# Designing a minibinder against a type 11 methyltransferase

The target is a type 11 methyltransferase from Gammaproteobacteria, possibly a single domain of it. Its site consists mainly of strands and loops, which a 93-residue minibinder meets through backbone pairing and side-chain packing.

Target sequence: MTDGEGITYRCEDLQNLTLAANSCELVYSSLALHYLPDIAPLLATVYRALTPGGVLVFSAEHPIYTAPLQQGWRLDENGQKSWPVSHYQQEGERISNWFADGVKKQHRKLGSWINALVAAGLVIEHVDEWGPTAEQIAANPALDEEKERPMIFLLRARKPA

Starting binder: MEEFLSESGIVVIAVGDEASDSTIFVIKDKKGNLVGGIVIFKKKDEEKIKKAFEEAEEEVDEIFDELGVDEEEREIIKRFLFPPYYINPAWFR

The predicted pose of the binder on its target:
Amino acid sequence: MTDGEGITYRCEDLQNLTLAANSCELVYSSLALHYLPDIAPLLATVYRALTPGGVLVFSAEHPIYTAPLQQGWRLDENGQKSWPVSHYQQEGERISNWFADGVKKQHRKLGSWINALVAAGLVIEHVDEWGPTAEQIAANPALDEEKERPMIFLLRARKPA
Amino acid sequence: MEEFLSESGIVVIAVGDEASDSTIFVIKDKKGNLVGGIVIFKKKDEEKIKKAFEEAEEEVDEIFDELGVDEEEREIIKRFLFPPYYINPAWFR
């Protein structure tokens, strides 16, 4: 554990995260929720921690991306990529090799994501199934394949006033 | 840095400045790989949100240094870690 100039480090299991009620106006979660076998407890914690009118913004791996048991592009005879969406209806554990090899994550259908937010009492305001702009691809050509399917989605949801 | 057992297989390392309006959580798996992050803001303030993301990006860079992630790969990973920051700050309104 390293303490720097006013910084405190604590290690907690995300599944068991606690936050004080009515303590924050914004929670941003990046690429975290798809690792949890059950997101309902975390969403309830976030709902309770948000002040009325507060906002949850998160990104997660998209159901189109997480669906296949074996992740990978399929190449046709001309080298054109397509993303197989297989086993979509079978929710549960998947293995990811993007950040690191062998990371366990969870596949959830679109409806399961939406219904979990609704059940937590959060009002969905916007969803973006992210894809790169032409400018972003020009700046980083490795992003070109991301035009074919969304790897992630972004969602903004609000605790009612 | 300490590693702890986690039932979810995800370890959250909380990074907080008691003087600031934000708390940053860096999320690692049991092997120490960076897998995501959460930032909690007491107040929605554009300047503070910008500062918090800049601090989170610095923390992520330190992890990339420890893991030996090259510069091109880090830029790709950061785009996926912080897309609302890079896309449109109105996401946080």

All structures and outcomes here are model predictions, not experimental results. Each trial mutates the reference, the best binder so far, and its mutations carry forward only if it improves on that design.

## The pairing strand and nearby helices

Trial 1. Does binding rise after Gly36→Phe, Lys44→Gln and Pro84→Tyr?

Prediction: No, it falls. Phe36 rests against target Ser30 and Leu31, but Gln44 loses target Leu26, and Tyr84 gives up proline's packing with target Tyr28 and Leu154. Lost nonpolar contact may be responsible, though no mutation is isolated.

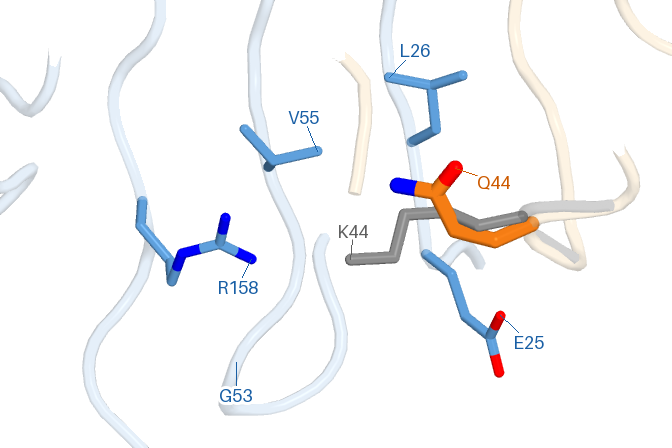
Lys44→Gln near target Glu25, Leu26 and Arg158, with the old side chain gray, the new one orange and target residues blue. These views use one predicted model apiece and draw its polar contacts as dashes; a bond that most other predictions lack is treated as absent in the text.

Trial 2. Does Phe80→Ile hurt binding?

Prediction: Yes, binding suffers. In the binder's second helix, Phe80 touches target Trp98, Trp130, Glu146, Met151 and Ile152. Isoleucine keeps only Trp98 and Ile152, suggesting that this largely hydrophobic patch needs the ring's reach.

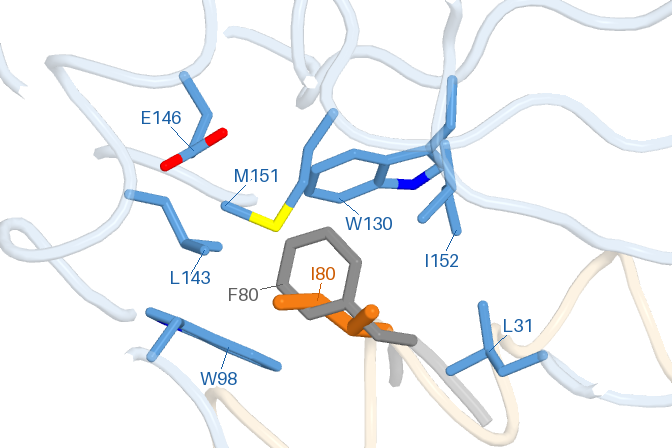
Phe80→Ile among target Trp98, Trp130, Met151 and Ile152.

Trial 3. Do Leu34→Phe, Lys42→Leu and Phe92→Leu leave binding unchanged?

Prediction: Yes, essentially unchanged. Phe34 gains packing with target Phe99 and Leu42 with target Leu26, while Leu92 loses target Tyr28. Gains and losses in these loops may cancel.

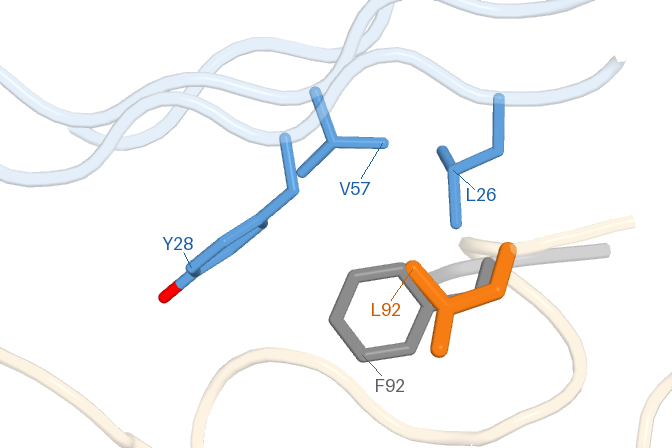
Phe92→Leu beside target Leu26, Tyr28 and Val57.

Trial 4. After Val39→Ile and Arg93→Gln, does the binder attach better?

Prediction: No, about as before. Position 39, in the third strand, still hydrogen-bonds to target Tyr28, and terminal position 93 to target Arg158. Both bonds use the binder's backbone, which may explain the tolerance.

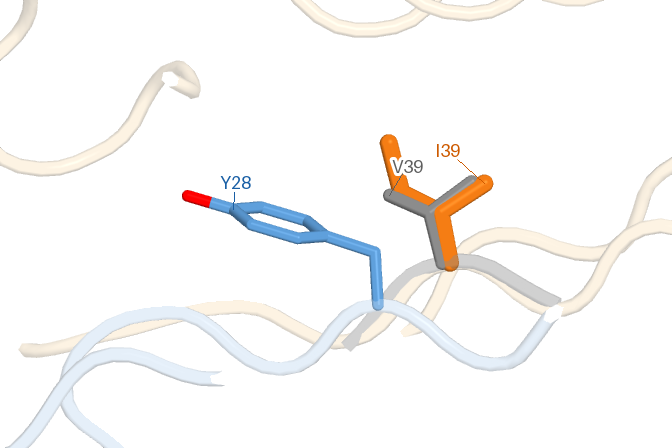
Val39→Ile beside target Tyr28.

Trial 5. What do Val35→Gln and Lys43→Pro do to binding?

Prediction: They weaken it. Gln35 still meets target Tyr35, but the hydrogen bond from its backbone gives way to a side-chain one. Pro43 largely withdraws from target Glu25. Either a polar group beside an aromatic ring or a stiffened loop could be costly.

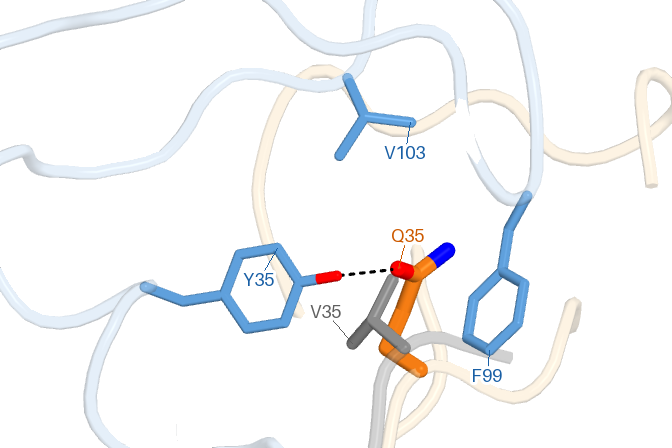
Val35→Gln near target Tyr35, Phe99 and Val103.

Trial 6. Does binding rise with Ile38→Trp, Phe41→Leu and Pro84→Phe?

Prediction: No, it falls sharply, and the binder cannot be placed reliably. In the reference, Ile38 fits against target Leu14, Ser29 and Ala32, Phe41 against target Leu26, and Pro84 against target Tyr28 and Leu154. Large rings at 38 and 84 might overcrowd these spots.

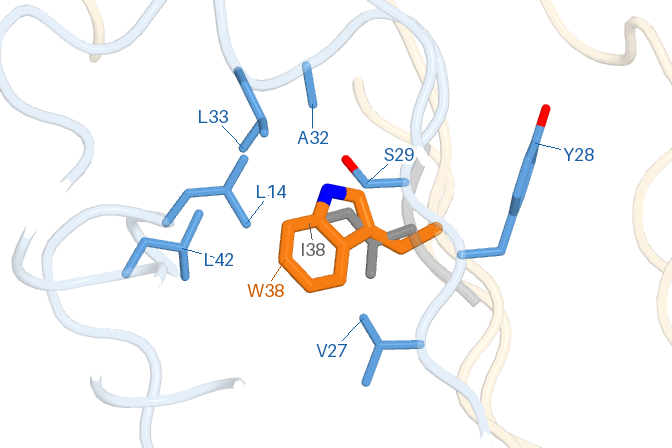
Ile38→Trp with target Leu14, Ser29 and Ala32.

## The rim and the paired strands

Trial 7. Would Glu7→Ser harm binding?

Prediction: No, it is essentially neutral. This loop position gains a backbone hydrogen bond to target Asp13, while binder Leu81 loses one to target Tyr28, perhaps an even trade.

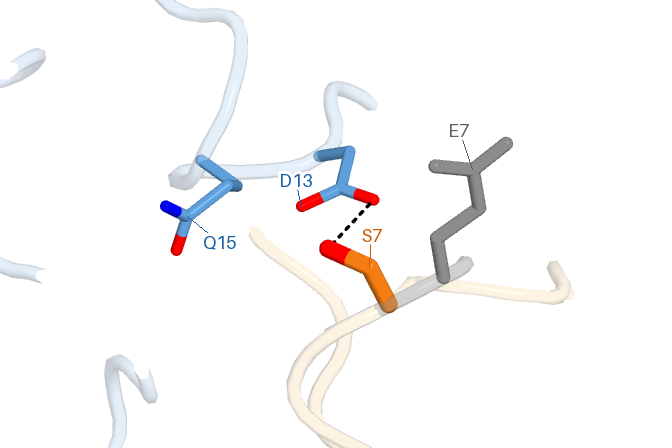
Glu7→Ser near target Asp13 and Gln15.

Trial 8. Does binding stay the same after Val35→Ile?

Prediction: Yes, about the same. Isoleucine keeps the packing with target Tyr35 and reaches target Phe99, but loses the backbone hydrogen bond to Tyr35. Another branched hydrophobic residue seems acceptable in this design.

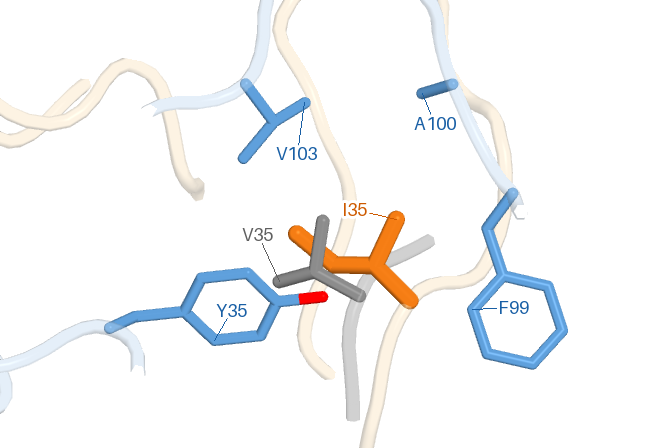
Val35→Ile near target Tyr35 and Phe99.

Trial 9. Does the binder hold on better with Glu59→Ile?

Prediction: No, much as before. This first-helix position grazes target Tyr9 beforehand and target Ile7 afterward, so it is probably too peripheral to matter.

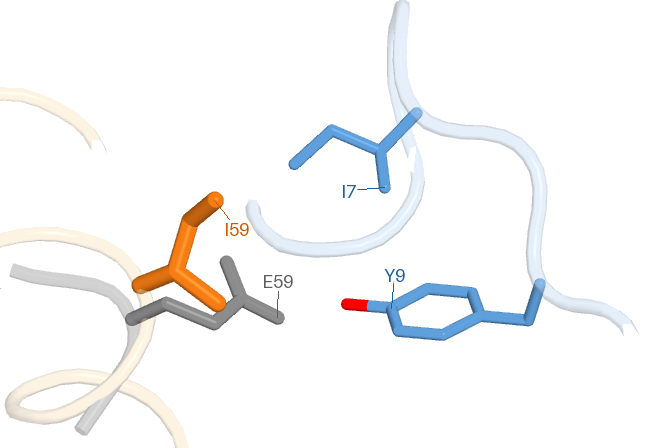
Glu59→Ile near target Ile7 and Tyr9.

Trial 10. How do Ser6→Tyr, Val12→Tyr and Phe41→Met affect binding?

Prediction: They weaken it. Both tyrosines lean on target Asp13, and position 12, in the first strand, stops packing with target Glu12 while keeping its backbone pairing. Met41 retains phenylalanine's contacts. Elsewhere, binder Ser8 gains target Lys104 and binder Val35 loses its bond to target Tyr35. No single cause stands out.

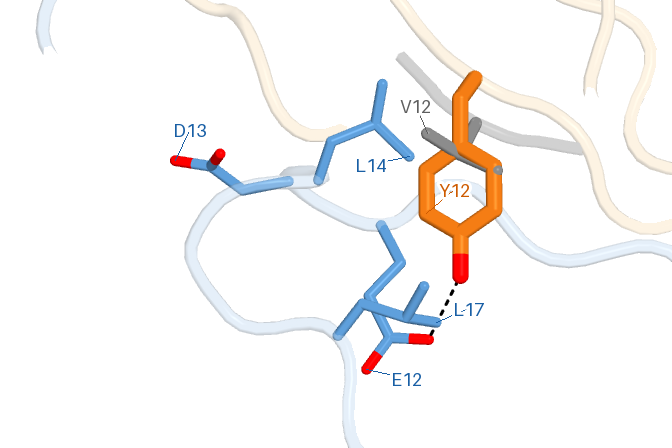
Val12→Tyr beside target Glu12, Asp13 and Leu14.

Trial 11. Does binding rise after Ser6→Asp, Phe25→Tyr and Phe41→Trp?

Prediction: Yes, it rises, and all three mutations enter the reference. Tyr25, in the second strand, keeps target Leu17 and adds target Glu12, a polar neighbor that may suit its hydroxyl. Asp6 makes no lasting contact, and Trp41 keeps the old ones. Binder Ser8 gains hydrogen bonds to target Tyr35 and Lys104, although the Lys104 bond also appears in the weaker trial 10. The credit cannot be divided.

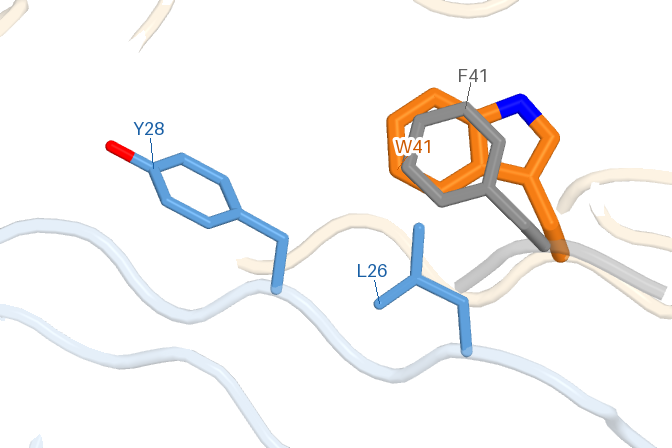
Phe41→Trp beside target Leu26 and Tyr28.

Trial 12. Do Ser8→Leu and Gly37→Ala hurt binding?

Prediction: Yes, it suffers. Leucine has no hydroxyl to offer the backbone of target Tyr35, and the loop's pairing with target Lys104 also disappears. Ala37 stays paired with target Ser30, making position 8 the likelier cause.

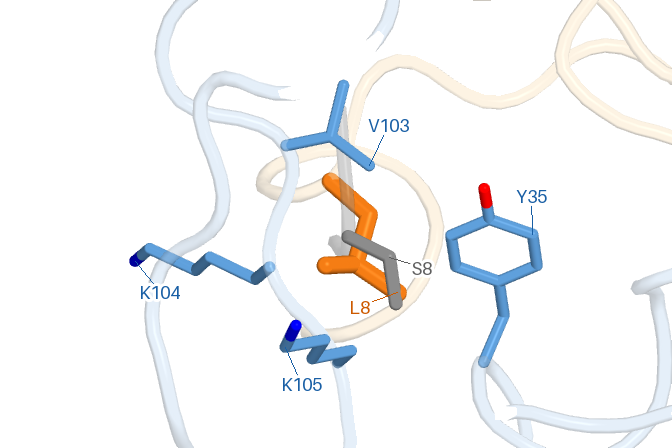
Ser8→Leu near target Tyr35, Val103 and Lys104.

Trial 13. Is binding unchanged by Asp29→Phe, Trp41→Asn and Ile49→Tyr?

Prediction: No, it drops steeply, leaving no dependable bound structure. In the reference, Asp29 touches target Ala100, while Trp41 and Ile49 both cover target Leu26. Polar asparagine and bulkier tyrosine may spoil that hydrophobic cover.

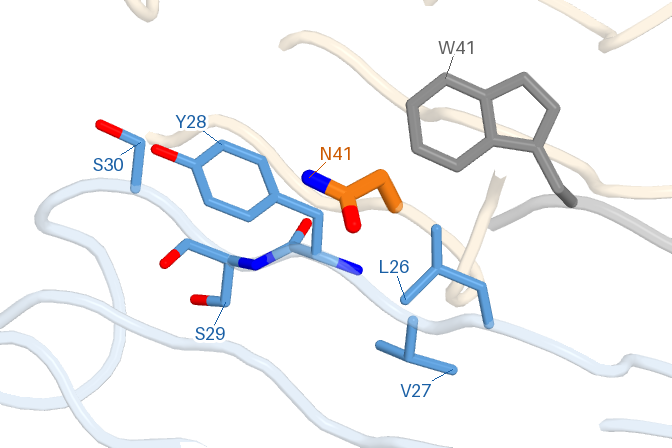
Trp41→Asn laid onto the earlier design's pose, near target Leu26 and Tyr28.

## The target's sheet face and aromatic loop

Trial 14. After Ile27→Leu, Ile77→Val and Tyr85→Ser, does the binder attach better?

Prediction: No, about as before. Leu27 adds target Tyr35 and Val77 adds target Trp98, while the short Ser85 loses target Asp128 and Leu154. These changes may offset one another.

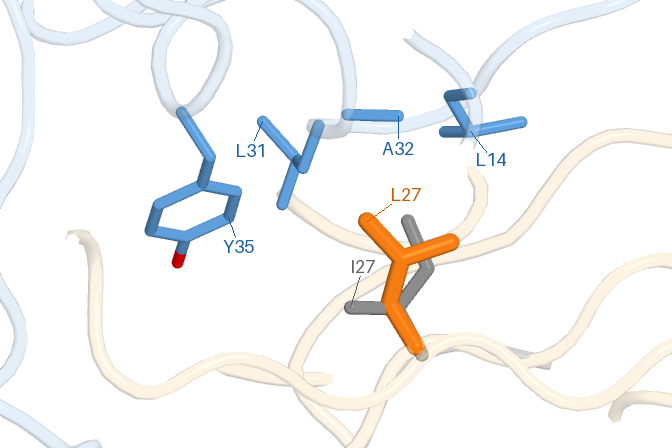
Ile27→Leu near target Ala32 and Tyr35.

Trial 15. What does Trp91→Leu do to binding?

Prediction: Nothing notable; it holds steady. In the binder's tail, leucine keeps target Val57, His126 and Leu154 but loses Asp128, Leu155 and Arg156. Binder Pro84 gains packing with target Tyr28 and Leu154, possibly compensating.

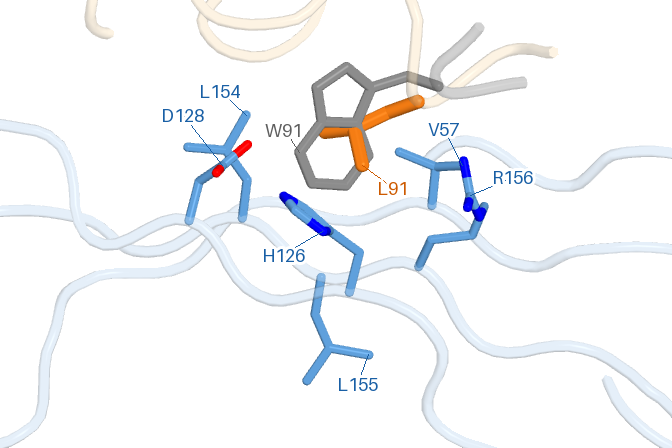
Trp91→Leu against target Val57, His126 and Leu154.

Trial 16. Does Trp41→Ile raise binding?

Prediction: Yes, it rises, and Ile41 joins the reference. Both residues pair with the backbone of target Glu25 and Leu26 and lie against Leu26, so these contacts do not explain the gain. Beta-branched isoleucine favors strands and may steady the pairing.

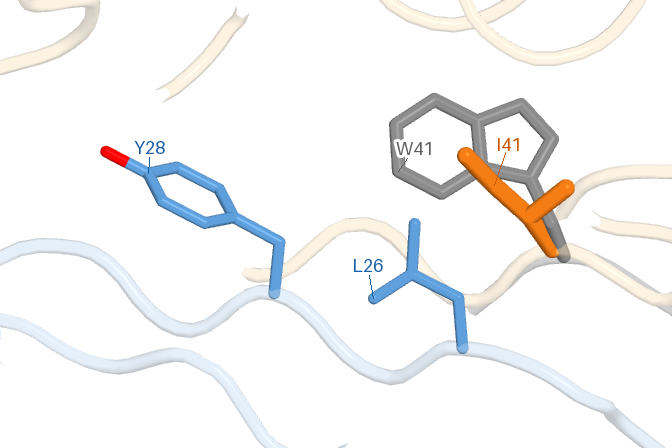
Trp41→Ile beside target Leu26 and Tyr28.

Trial 17. Do Gly37→Ala and Val39→Ile leave binding unchanged?

Prediction: No, it goes up, and both carry forward. Backbone bonds to target Ser30 and Tyr28 persist, Ile39 adds packing against Tyr28, and alanine may stiffen the strand. Neither mutation brings a gain with its earlier partners, in trials 4 and 12, so the benefit may depend on context.

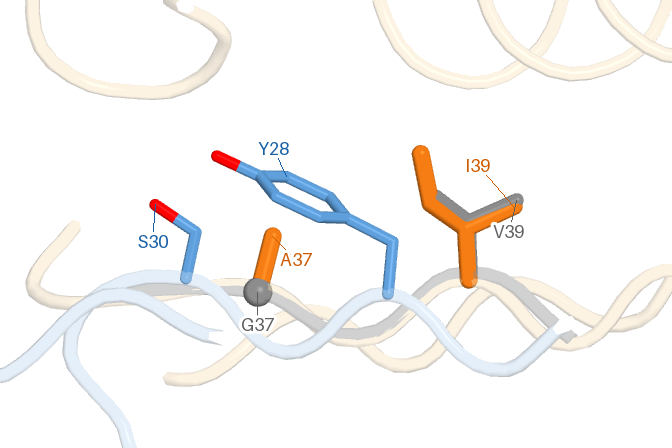
Gly37→Ala and Val39→Ile alongside target Tyr28 and Ser30.

Trial 18. Would Val35→Ile with Trp91→Leu harm binding?

Prediction: Yes, binding suffers. Ile35 adds target Val103, but Leu91 retains only target His126 from tryptophan's broad footprint. Each mutation is neutral alone in an earlier reference. Here Leu91 keeps less contact than in trial 15, which may explain the difference.

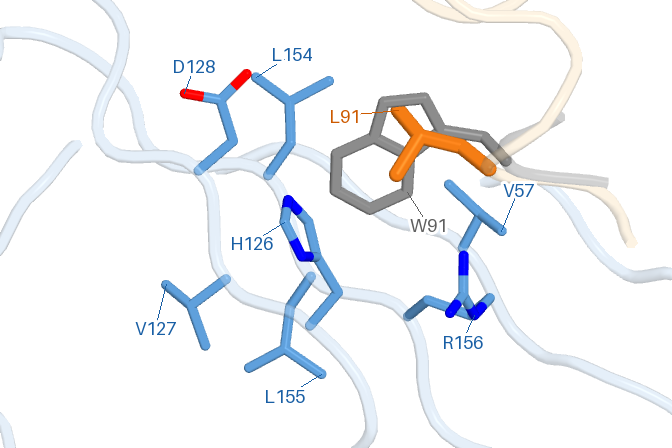
Trp91→Leu near target Val57, His126, Asp128 and Leu154.

## The whole interface

The best design comes from trial 17 and is predicted to bind far better than the start. It carries Ser6→Asp, Phe25→Tyr, Gly37→Ala, Val39→Ile and Phe41→Ile.

Final binder: MEEFLDESGIVVIAVGDEASDSTIYVIKDKKGNLVGAIIIIKKKDEEKIKKAFEEAEEEVDEIFDELGVDEEEREIIKRFLFPPYYINPAWFR

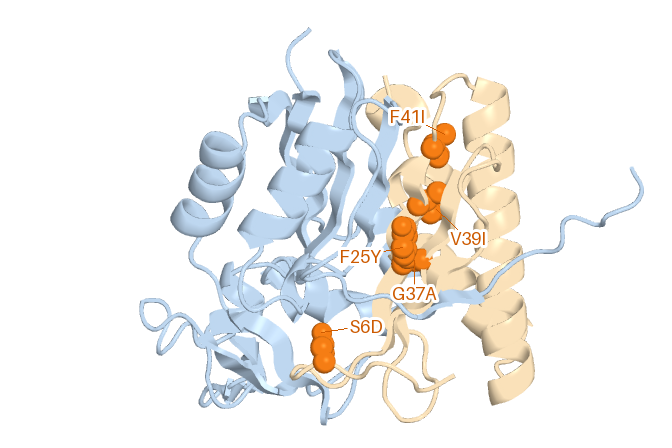
The final complex, with the target pale blue, the binder pale orange and side chains that differ from the start as orange spheres.

The predictions favor a binder strand paired along target Glu25 to Ser30 and bearing compact hydrophobic side chains: alanine at 37 and isoleucines at 38 through 41. Binder Val12, Ala14 and Gly16 provide a second pairing, with target Glu12, Arg10 and Thr8, flanked by binder Tyr25.

Around these strands, they favor a small hydrogen-bonding serine at binder position 8, a branched nonpolar residue at 35, proline at 84, and broad aromatic rings at 80 and, depending on context, 91. They argue against shrinking Phe80. Less certainly, because these mutations come in groups, they also argue against bulky rings at 12, 38 or 84, leucine at 8, proline at 43, and polar side chains at 35 or 41.